# Shaping a nanobody against zebrafish WDR83

The target is WD repeat domain-containing protein 83 (wdr83) from Danio rerio: MAFPQPRPQAPQLPQHLWRTVDCQQGAVRAVRFNADGNYLLTCGSDKSLKLWSVSRGTLLKTYSGHGYEVLDADGSYDNSQLCSCSSDKTVILWDVASGQVTRKLRGHAGKVNCVQFNEEATVMLSGSIDGTVRCWDTRSRRMEPIQILDESQDGISSLKVSEHELLTGSVDGRVRRYDLRMGQLQVDYIGSPITCVCFSRDGQCTLSSSLDSTVRLLDKSTGEMLGEYSGHVNKGYKLDCCLTDKDTHVLSCSEDGHVYYWDLVEGSLTLKLPVGKAVVQSLSFHPTEPRLLTSMEGRVQVWGAEPEDAAENES

The starting nanobody, numbered sequentially like the target: QVQLVETGGGLVQPGGSLRLSCTASGFTFSEYWMNWVRQAPGKGLEWLSGISYSGGSTSYADSVKGRFTISRDNAKNTLYLQMNSLQPDDTAVYFCARSEWYGDSHLGYFDYWGQGTQVTVSS

Backbone model:
Amino acid sequence: MAFPQPRPQAPQLPQHLWRTVDCQQGAVRAVRFNADGNYLLTCGSDKSLKLWSVSRGTLLKTYSGHGYEVLDADGSYDNSQLCSCSSDKTVILWDVASGQVTRKLRGHAGKVNCVQFNEEATVMLSGSIDGTVRCWDTRSRRMEPIQILDESQDGISSLKVSEHELLTGSVDGRVRRYDLRMGQLQVDYIGSPITCVCFSRDGQCTLSSSLDSTVRLLDKSTGEMLGEYSGHVNKGYKLDCCLTDKDTHVLSCSEDGHVYYWDLVEGSLTLKLPVGKAVVQSLSFHPTEPRLLTSMEGRVQVWGAEPEDAAENES
Amino acid sequence: QVQLVETGGGLVQPGGSLRLSCTASGFTFSEYWMNWVRQAPGKGLEWLSGISYSGGSTSYADSVKGRFTISRDNAKNTLYLQMNSLQPDDTAVYFCARSEWYGDSHLGYFDYWGQGTQVTVSS
Repeated sequence: MAFPQPRPQAPQLPQHLWRTVDCQQGAVRAVRFNADGNYLLTCGSDKSLKLWSVSRGTLLKTYSGHGYEVLDADGSYDNSQLCSCSSDKTVILWDVASGQVTRKLRGHAGKVNCVQFNEEATVMLSGSIDGTVRCWDTRSRRMEPIQILDESQDGISSLKVSEHELLTGSVDGRVRRYDLRMGQLQVDYIGSPITCVCFSRDGQCTLSSSLDSTVRLLDKSTGEMLGEYSGHVNKGYKLDCCLTDKDTHVLSCSEDGHVYYWDLVEGSLTLKLPVGKAVVQSLSFHPTEPRLLTSMEGRVQVWGAEPEDAAENES
Repeated sequence: QVQLVETGGGLVQPGGSLRLSCTASGFTFSEYWMNWVRQAPGKGLEWLSGISYSGGSTSYADSVKGRFTISRDNAKNTLYLQMNSLQPDDTAVYFCARSEWYGDSHLGYFDYWGQGTQVTVSS
């Protein structure tokens, strides 16, 4: 009896514009998919956080409560909660459905650049220009962090959580990986201020972008540099980088109005996606599909691997 | 009202040293990168050096690397530039400038500037 074999598929890259959203939030400092990829979050310089439907391109809710620009946000796995962080030095936990502030957490001594839930949404982690990462219990009424990580010699620009690991990027030019279960710390010296960090999808590599206009792929366990990607411009902004849904390509924002794609293994430039004529500030890649979000000024765009309207045009 | 005030300029002989200070007010000093920029007589602006929020990263233009040292004291809201081995072509007005991130030769990154302090290197 023969079993059906899965068909091999070539990787597809999101290069076709599906949708443009004018967010009405001033500059959009960060754009993020939620955990299932059906919703997106926009972090506004006008102090607002907004939730949108990806498929419809429609605004679902506006969250107001920050005193200054919103710099990052994340959605819980079950879509019940949001967290956000701001230049007002706070982290806010929101109830999605009501739009109400559940907690407004103070303690950081400077702007909070990054925030993420852990997988179970029992903890929020925030990173600030004060050089600390703070861990907050989402279920407790406590206003104090349950842990403060202060190893960094300068500000935290980016953090990501995967299972029991925390990855941080610092202005001090170092990428730090904490094993939160065992209390261990690995430090990789890049030598230029870090703007963004992430894990590969398979969990074996880390990716970092830095202000020397270079994105680097490192082996997680050894710290060995496996790849180096350049040609874009990253000199004066906190720009995002990421890996594709299947770890085939490296992406970076750029100050020249493009998103750059490099082949992960060969390191060659595959695509220079024209987004516009201003700084591409933020990007987010869909968790499981070849779909990309970009932000440039007050505009968010959704990109797909195929032209969206091919089937609709046949009607 | 953001204010940046430079002090410590003056006349010095070739090979000499000066230490410039820039006192900040009207904003949270530790939340910004700080920079030194100069303008020689009849020349354009030249970025010299930048320092991150708490000094974890510093950078220098090739023209001053090894001779100038940038530092900051966030408790005193003060930025410093130690200038050694000064030469006549270091004669300029020296400005401090604020940026949100790394500053370099792209002067559009700086949102506020001081009034400057004159440094003259001559025998």

All structures and effects on binding here are a computational model's predictions, not measurements.

## 1. What do E31T, W101I and H106Y do to the nanobody?

Together they are computed to be unfavorable, so the starting design remains the baseline. T31 cannot keep the glutamate's salt bridge to target K89. In CDR3, W101 spreads across target S157, V171, L211, G236 and K238, whereas the smaller isoleucine rests only against Y237.

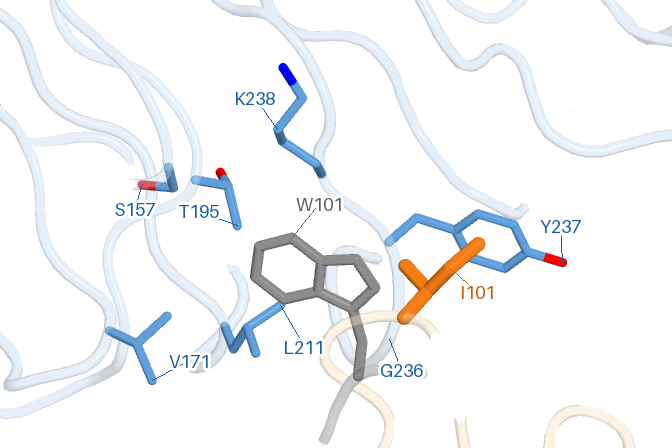
W101I near target V171, L211 and Y237, with the old side chain gray, the new one orange and target residues blue. These views use one predicted model apiece and draw its polar contacts as dashes; the text goes by what most predictions agree on, which may be fewer bonds.

## 2. How about G56T, G103W and S105M?

This mutant is computed to be slightly favorable and becomes the baseline. T56 keeps glycine's backbone hydrogen bond to target D154, adds one from its hydroxyl, and nestles against Q153 and D172. W103 reaches target L211. These gains may be partly offset by hydrogen bonds lost from binder S54 and G55.

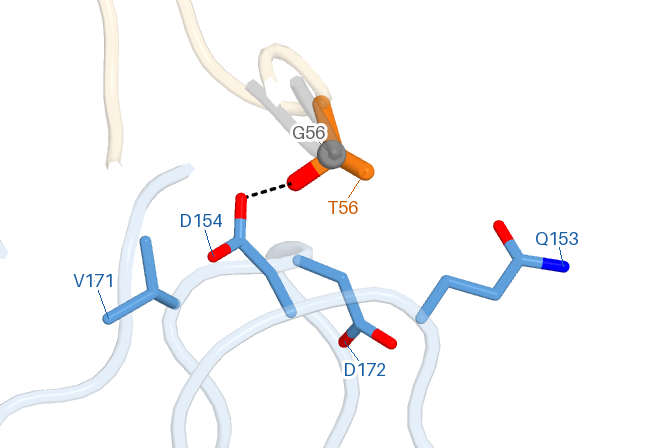
G56T beside target Q153, D154 and D172.

## 3. What follows from E31T, W101E and M105L?

The computed effect is probably unfavorable, and the changes are dropped. The bridge to target K89 disappears again. E101 pairs with target K111 but also approaches target E69, where repulsion between like charges may cancel the benefit.

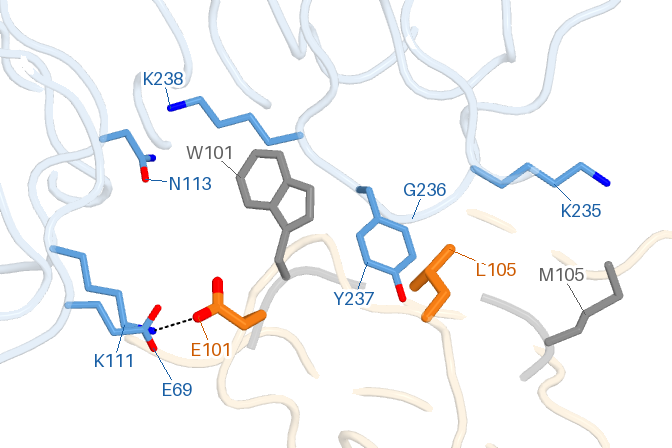
W101E and M105L with target E69, K111 and G236.

## 4. How do E100P and Y102E fare?

They are computed to be unfavorable, with some doubt, and the baseline stands. Proline removes E100's salt bridge to target K111, while position 102 leaves target G236 and Y237 for the acidic E69. The whole nanobody also shifts, making a local explanation uncertain.

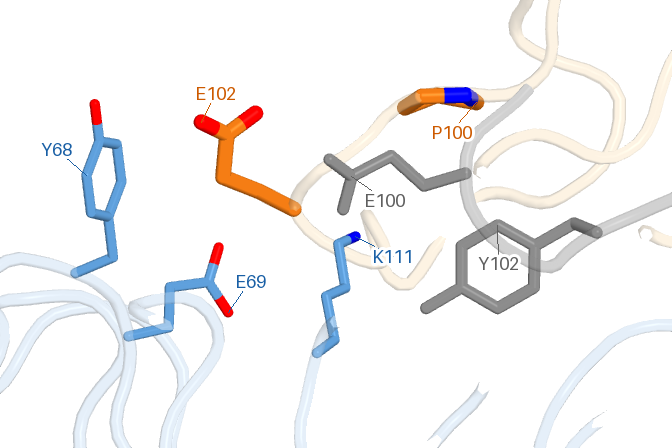
E100P and Y102E near target E69 and K111, with the old binder overlaid on the new pose.

## 5. What happens with E31T, S54G, S57Y and W101D?

The set is computed to be favorable and is carried forward. T31 gives up target K89 but lies against G110 and I129. G54 retains a backbone hydrogen bond to target D154, and Y57 meets target P193, a natural partner for an aromatic ring. D101 forms a salt bridge with target K111, replacing a tryptophan that only grazes the target in this baseline. No single change can take the credit.

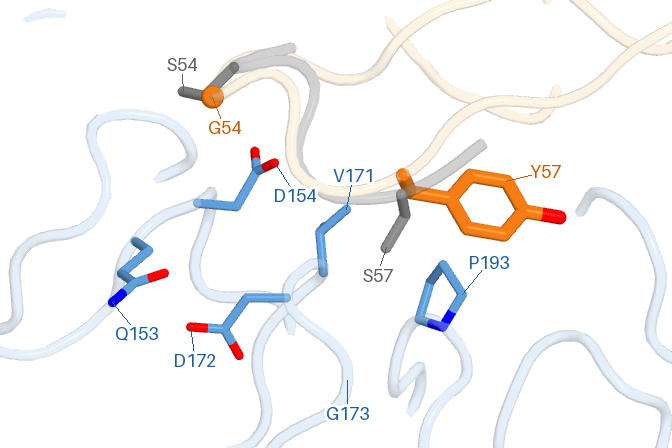
S57Y and S54G near target D154 and P193.

## 6. What about Y53S, T56S, D101W, W103G and M105S?

Computed to be slightly favorable, this mutant takes over as baseline. S53 trades tyrosine's packing against target I129 and V171 for a side-chain hydrogen bond to D154, which binder S56 also still holds. W101 exchanges the salt bridge for contact with target V171 and K238, while G103 lets go of target G236 and Y237.

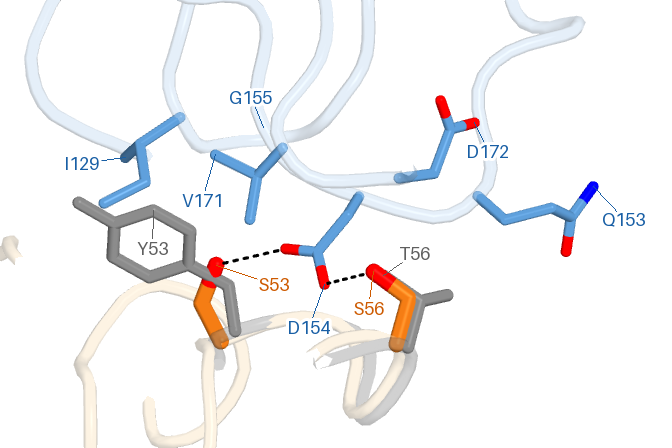
T56S and Y53S around target I129, D154 and D172.

## 7. What comes of G103W and Y109S?

The pair is computed to be neutral and is not kept. Like the glycine before it, W103 finds no lasting partner, and S109 loses the hydrogen bond to target Y237. That bond may be dispensable, or new contacts elsewhere in CDR3 may compensate.

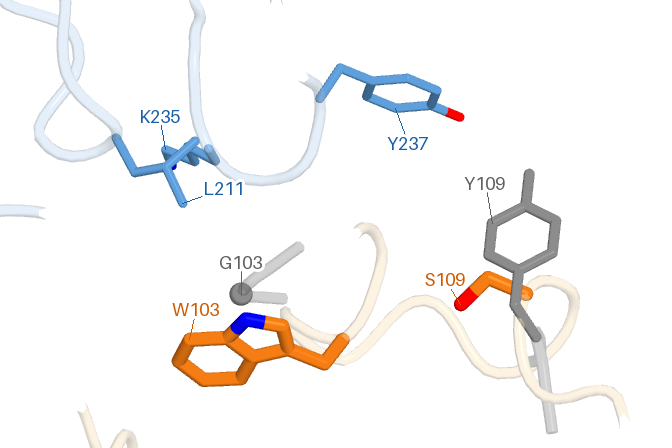
Y109S and G103W with target L211, K235 and Y237.

## 8. How do T31E and E100G compare with the baseline?

They are computed to be strongly unfavorable and are discarded. E31 regains the bridge to target K89 but sacrifices threonine's fit against A109, I129 and D130. E100 only brushes target K111 beforehand, so glycine removes little contact, though its flexibility might loosen CDR3. Either change could be responsible.

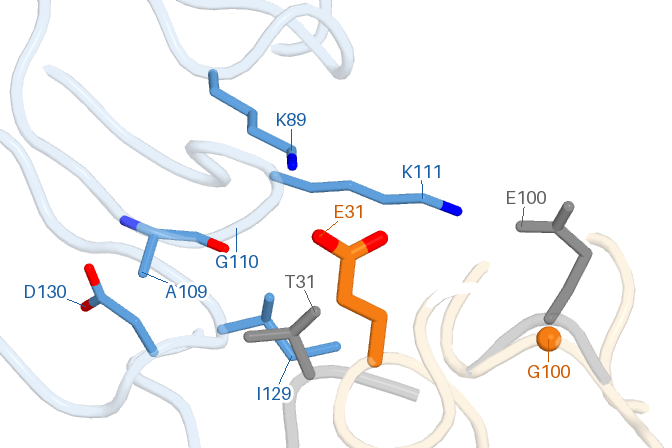
T31E and E100G near target K89, G110 and K111.

## 9. What do G103W and D104A bring?

The computed result is essentially unchanged, so the baseline stays. W103 now lies against target R29 and Y237 and forms a backbone hydrogen bond with G236. Meanwhile binder W101 and Y102 lose target K238 and G236, respectively, suggesting that the loop merely redistributes its contacts.

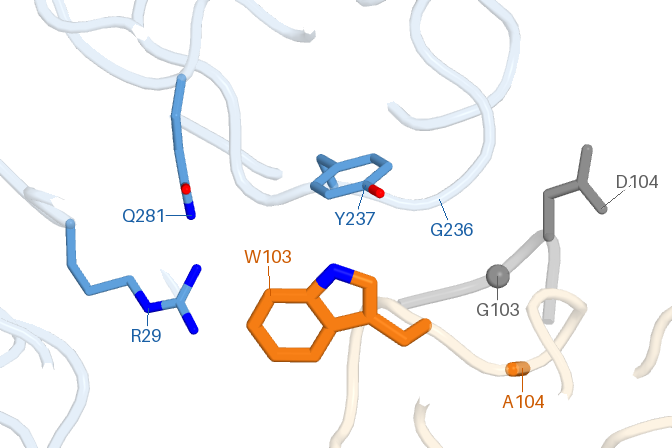
G103W and D104A near target R29, G236 and Y237, with the old binder overlaid on the new pose.

## 10. And D104E with L107Y?

This pair is also computed to be neutral and is left behind. The old residues only skim target K235 and Y237, and their replacements make no lasting contact, so little seems to be at stake.

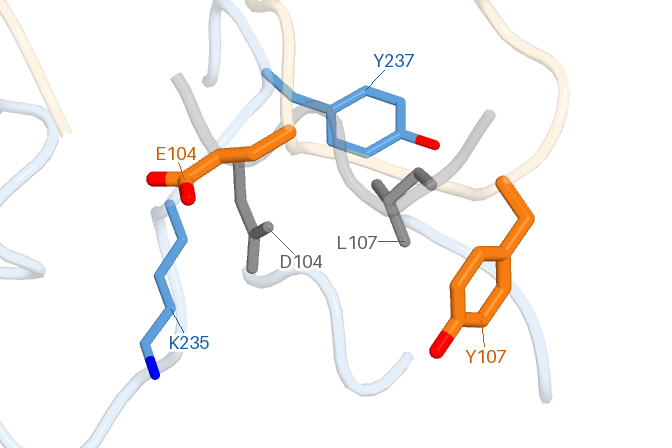
D104E and L107Y beside target K235 and Y237.

## 11. What does W101I do alone?

It is computed to be slightly unfavorable, and tryptophan stays. W101 leans on target V171 and K238, while isoleucine hardly reaches G236. The lost packing plausibly explains the small cost in this version of the loop.

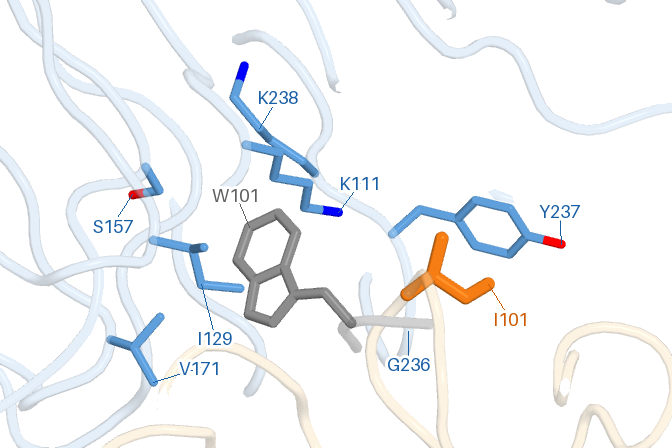
W101I among target V171, G236 and K238.

## 12. Where do Y102E, G103W and D104E lead?

They give a new baseline, computed to be slightly favorable. The contacts do not explain why: position 102 gives up packing against target G236 for a glancing touch on K238, and neither W103 nor E104 settles on the target.

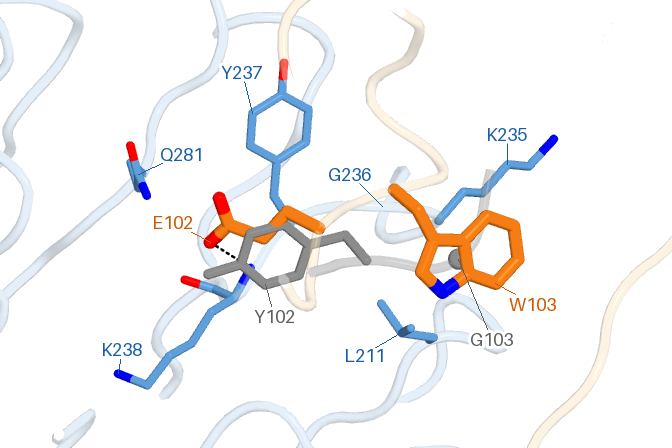
Y102E and G103W near target G236, Y237 and K238.

## 13. What is the effect of T28D?

It is computed to make no real difference and is not adopted. Threonine and aspartate both sit at the fringe of the interface, scarcely meeting target A109, which may explain the tolerance.

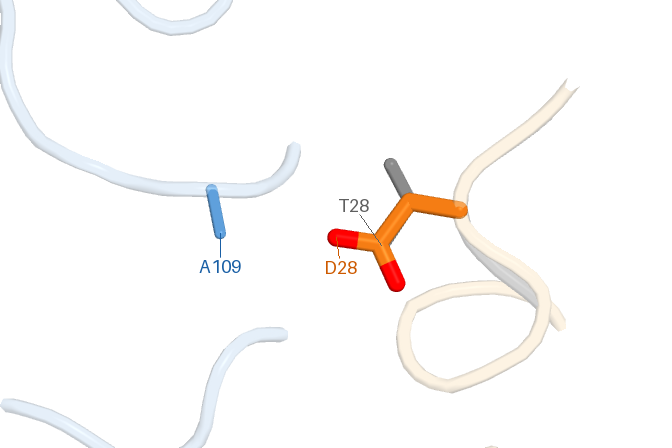
T28D next to target A109.

## 14. How do T28L, W33I and E100D play out?

This combination is computed to be unfavorable, leaving the baseline in place. I33 loses tryptophan's contact with target V171, and L28 remains peripheral. D100 gains a backbone hydrogen bond to target K111. Losing the aromatic packing is a plausible cause, though no mutant isolates it.

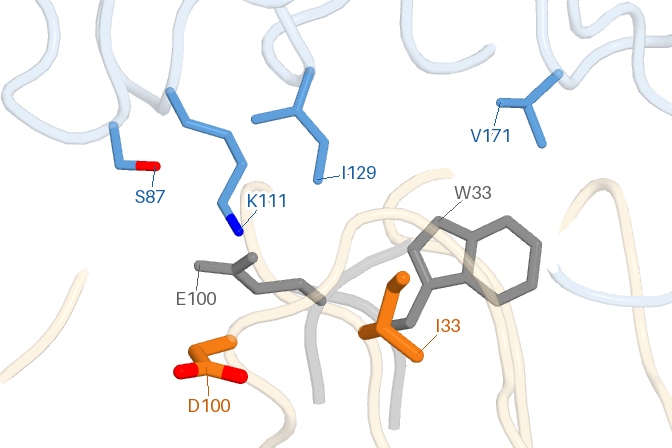
E100D and W33I with target K111, I129 and V171.

## 15. What about S56T with E104A?

The computed effect is slightly favorable, and both are kept. T56 preserves serine's hydrogen bonds to target D154 and, with its extra methyl group, also reaches Q153. Where E104 has no stable contact, A104 bonds backbone to backbone with target G236.

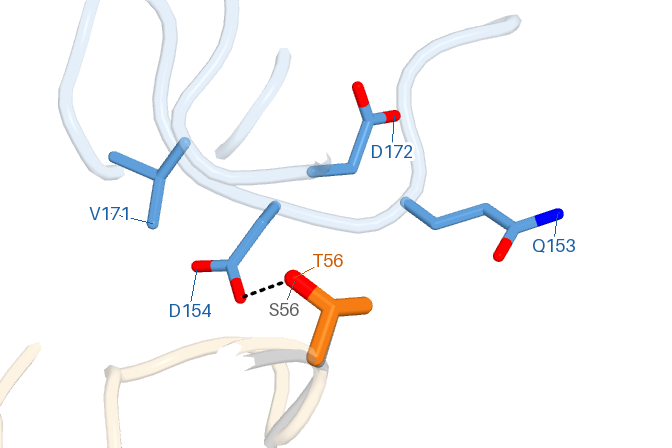
S56T beside target Q153, D154 and D172.

## 16. What do W101D and S105M do?

They are computed to be slightly favorable and join the baseline. W101, by now resting on target R29, gives way to an aspartate with no steady partner, and position 105 stays unengaged. The contacts offer no reason for the gain.

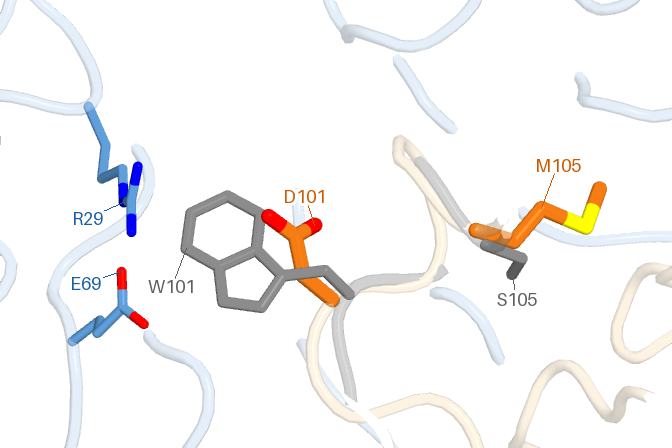
W101D and S105M with target R29 and E69.

## What does this target want from a binder?

The best design overall is mutant 16: QVQLVETGGGLVQPGGSLRLSCTASGFTFSTYWMNWVRQAPGKGLEWLSGISSGGTYTSYADSVKGRFTISRDNAKNTLYLQMNSLQPDDTAVYFCARSEDEWAMHLGYFDYWGQGTQVTVSS

It carries E31T, Y53S, S54G, G56T, S57Y, W101D, Y102E, G103W, D104A and S105M. Together these are computed to be strongly favorable relative to the start, with a confidently predicted interface.

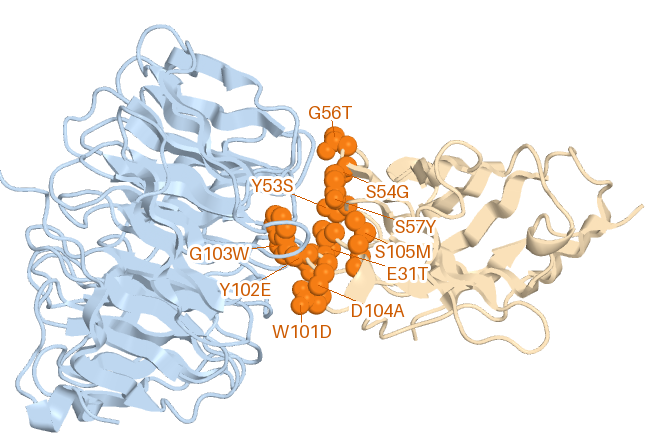
The final complex, with the target pale blue, the binder pale orange and side chains that differ from the start as orange spheres.

The predictions favor a CDR2 that surrounds target D154 with hydrogen-bond donors: small hydroxyl side chains at binder S52, S53 and T56, plus the backbone of G54 and G55. In CDR1, they favor designs with a compact threonine at 31 against target A109, G110 and D130, even at the price of a salt bridge.

Aromatic residues supply much of the modelled packing. Binder W33 covers target V171, binder Y57 meets target P193 and L211, and binder W103 spans target S157, V171, T195, L211, Y237 and K238. That is largely the patch W101 occupies at the start, suggesting that it suits a large ring from either position. Nearby, target K111 takes a salt bridge from binder E102 and a backbone hydrogen bond from binder E100.

The predictions argue against isoleucine at 101 and, more tentatively because these changes come in groups, against shrinking W33, replacing E100 or placing acidic side chains close to target E69. CDR3 contacts move considerably between mutants, so a change there is best judged alongside its neighbors.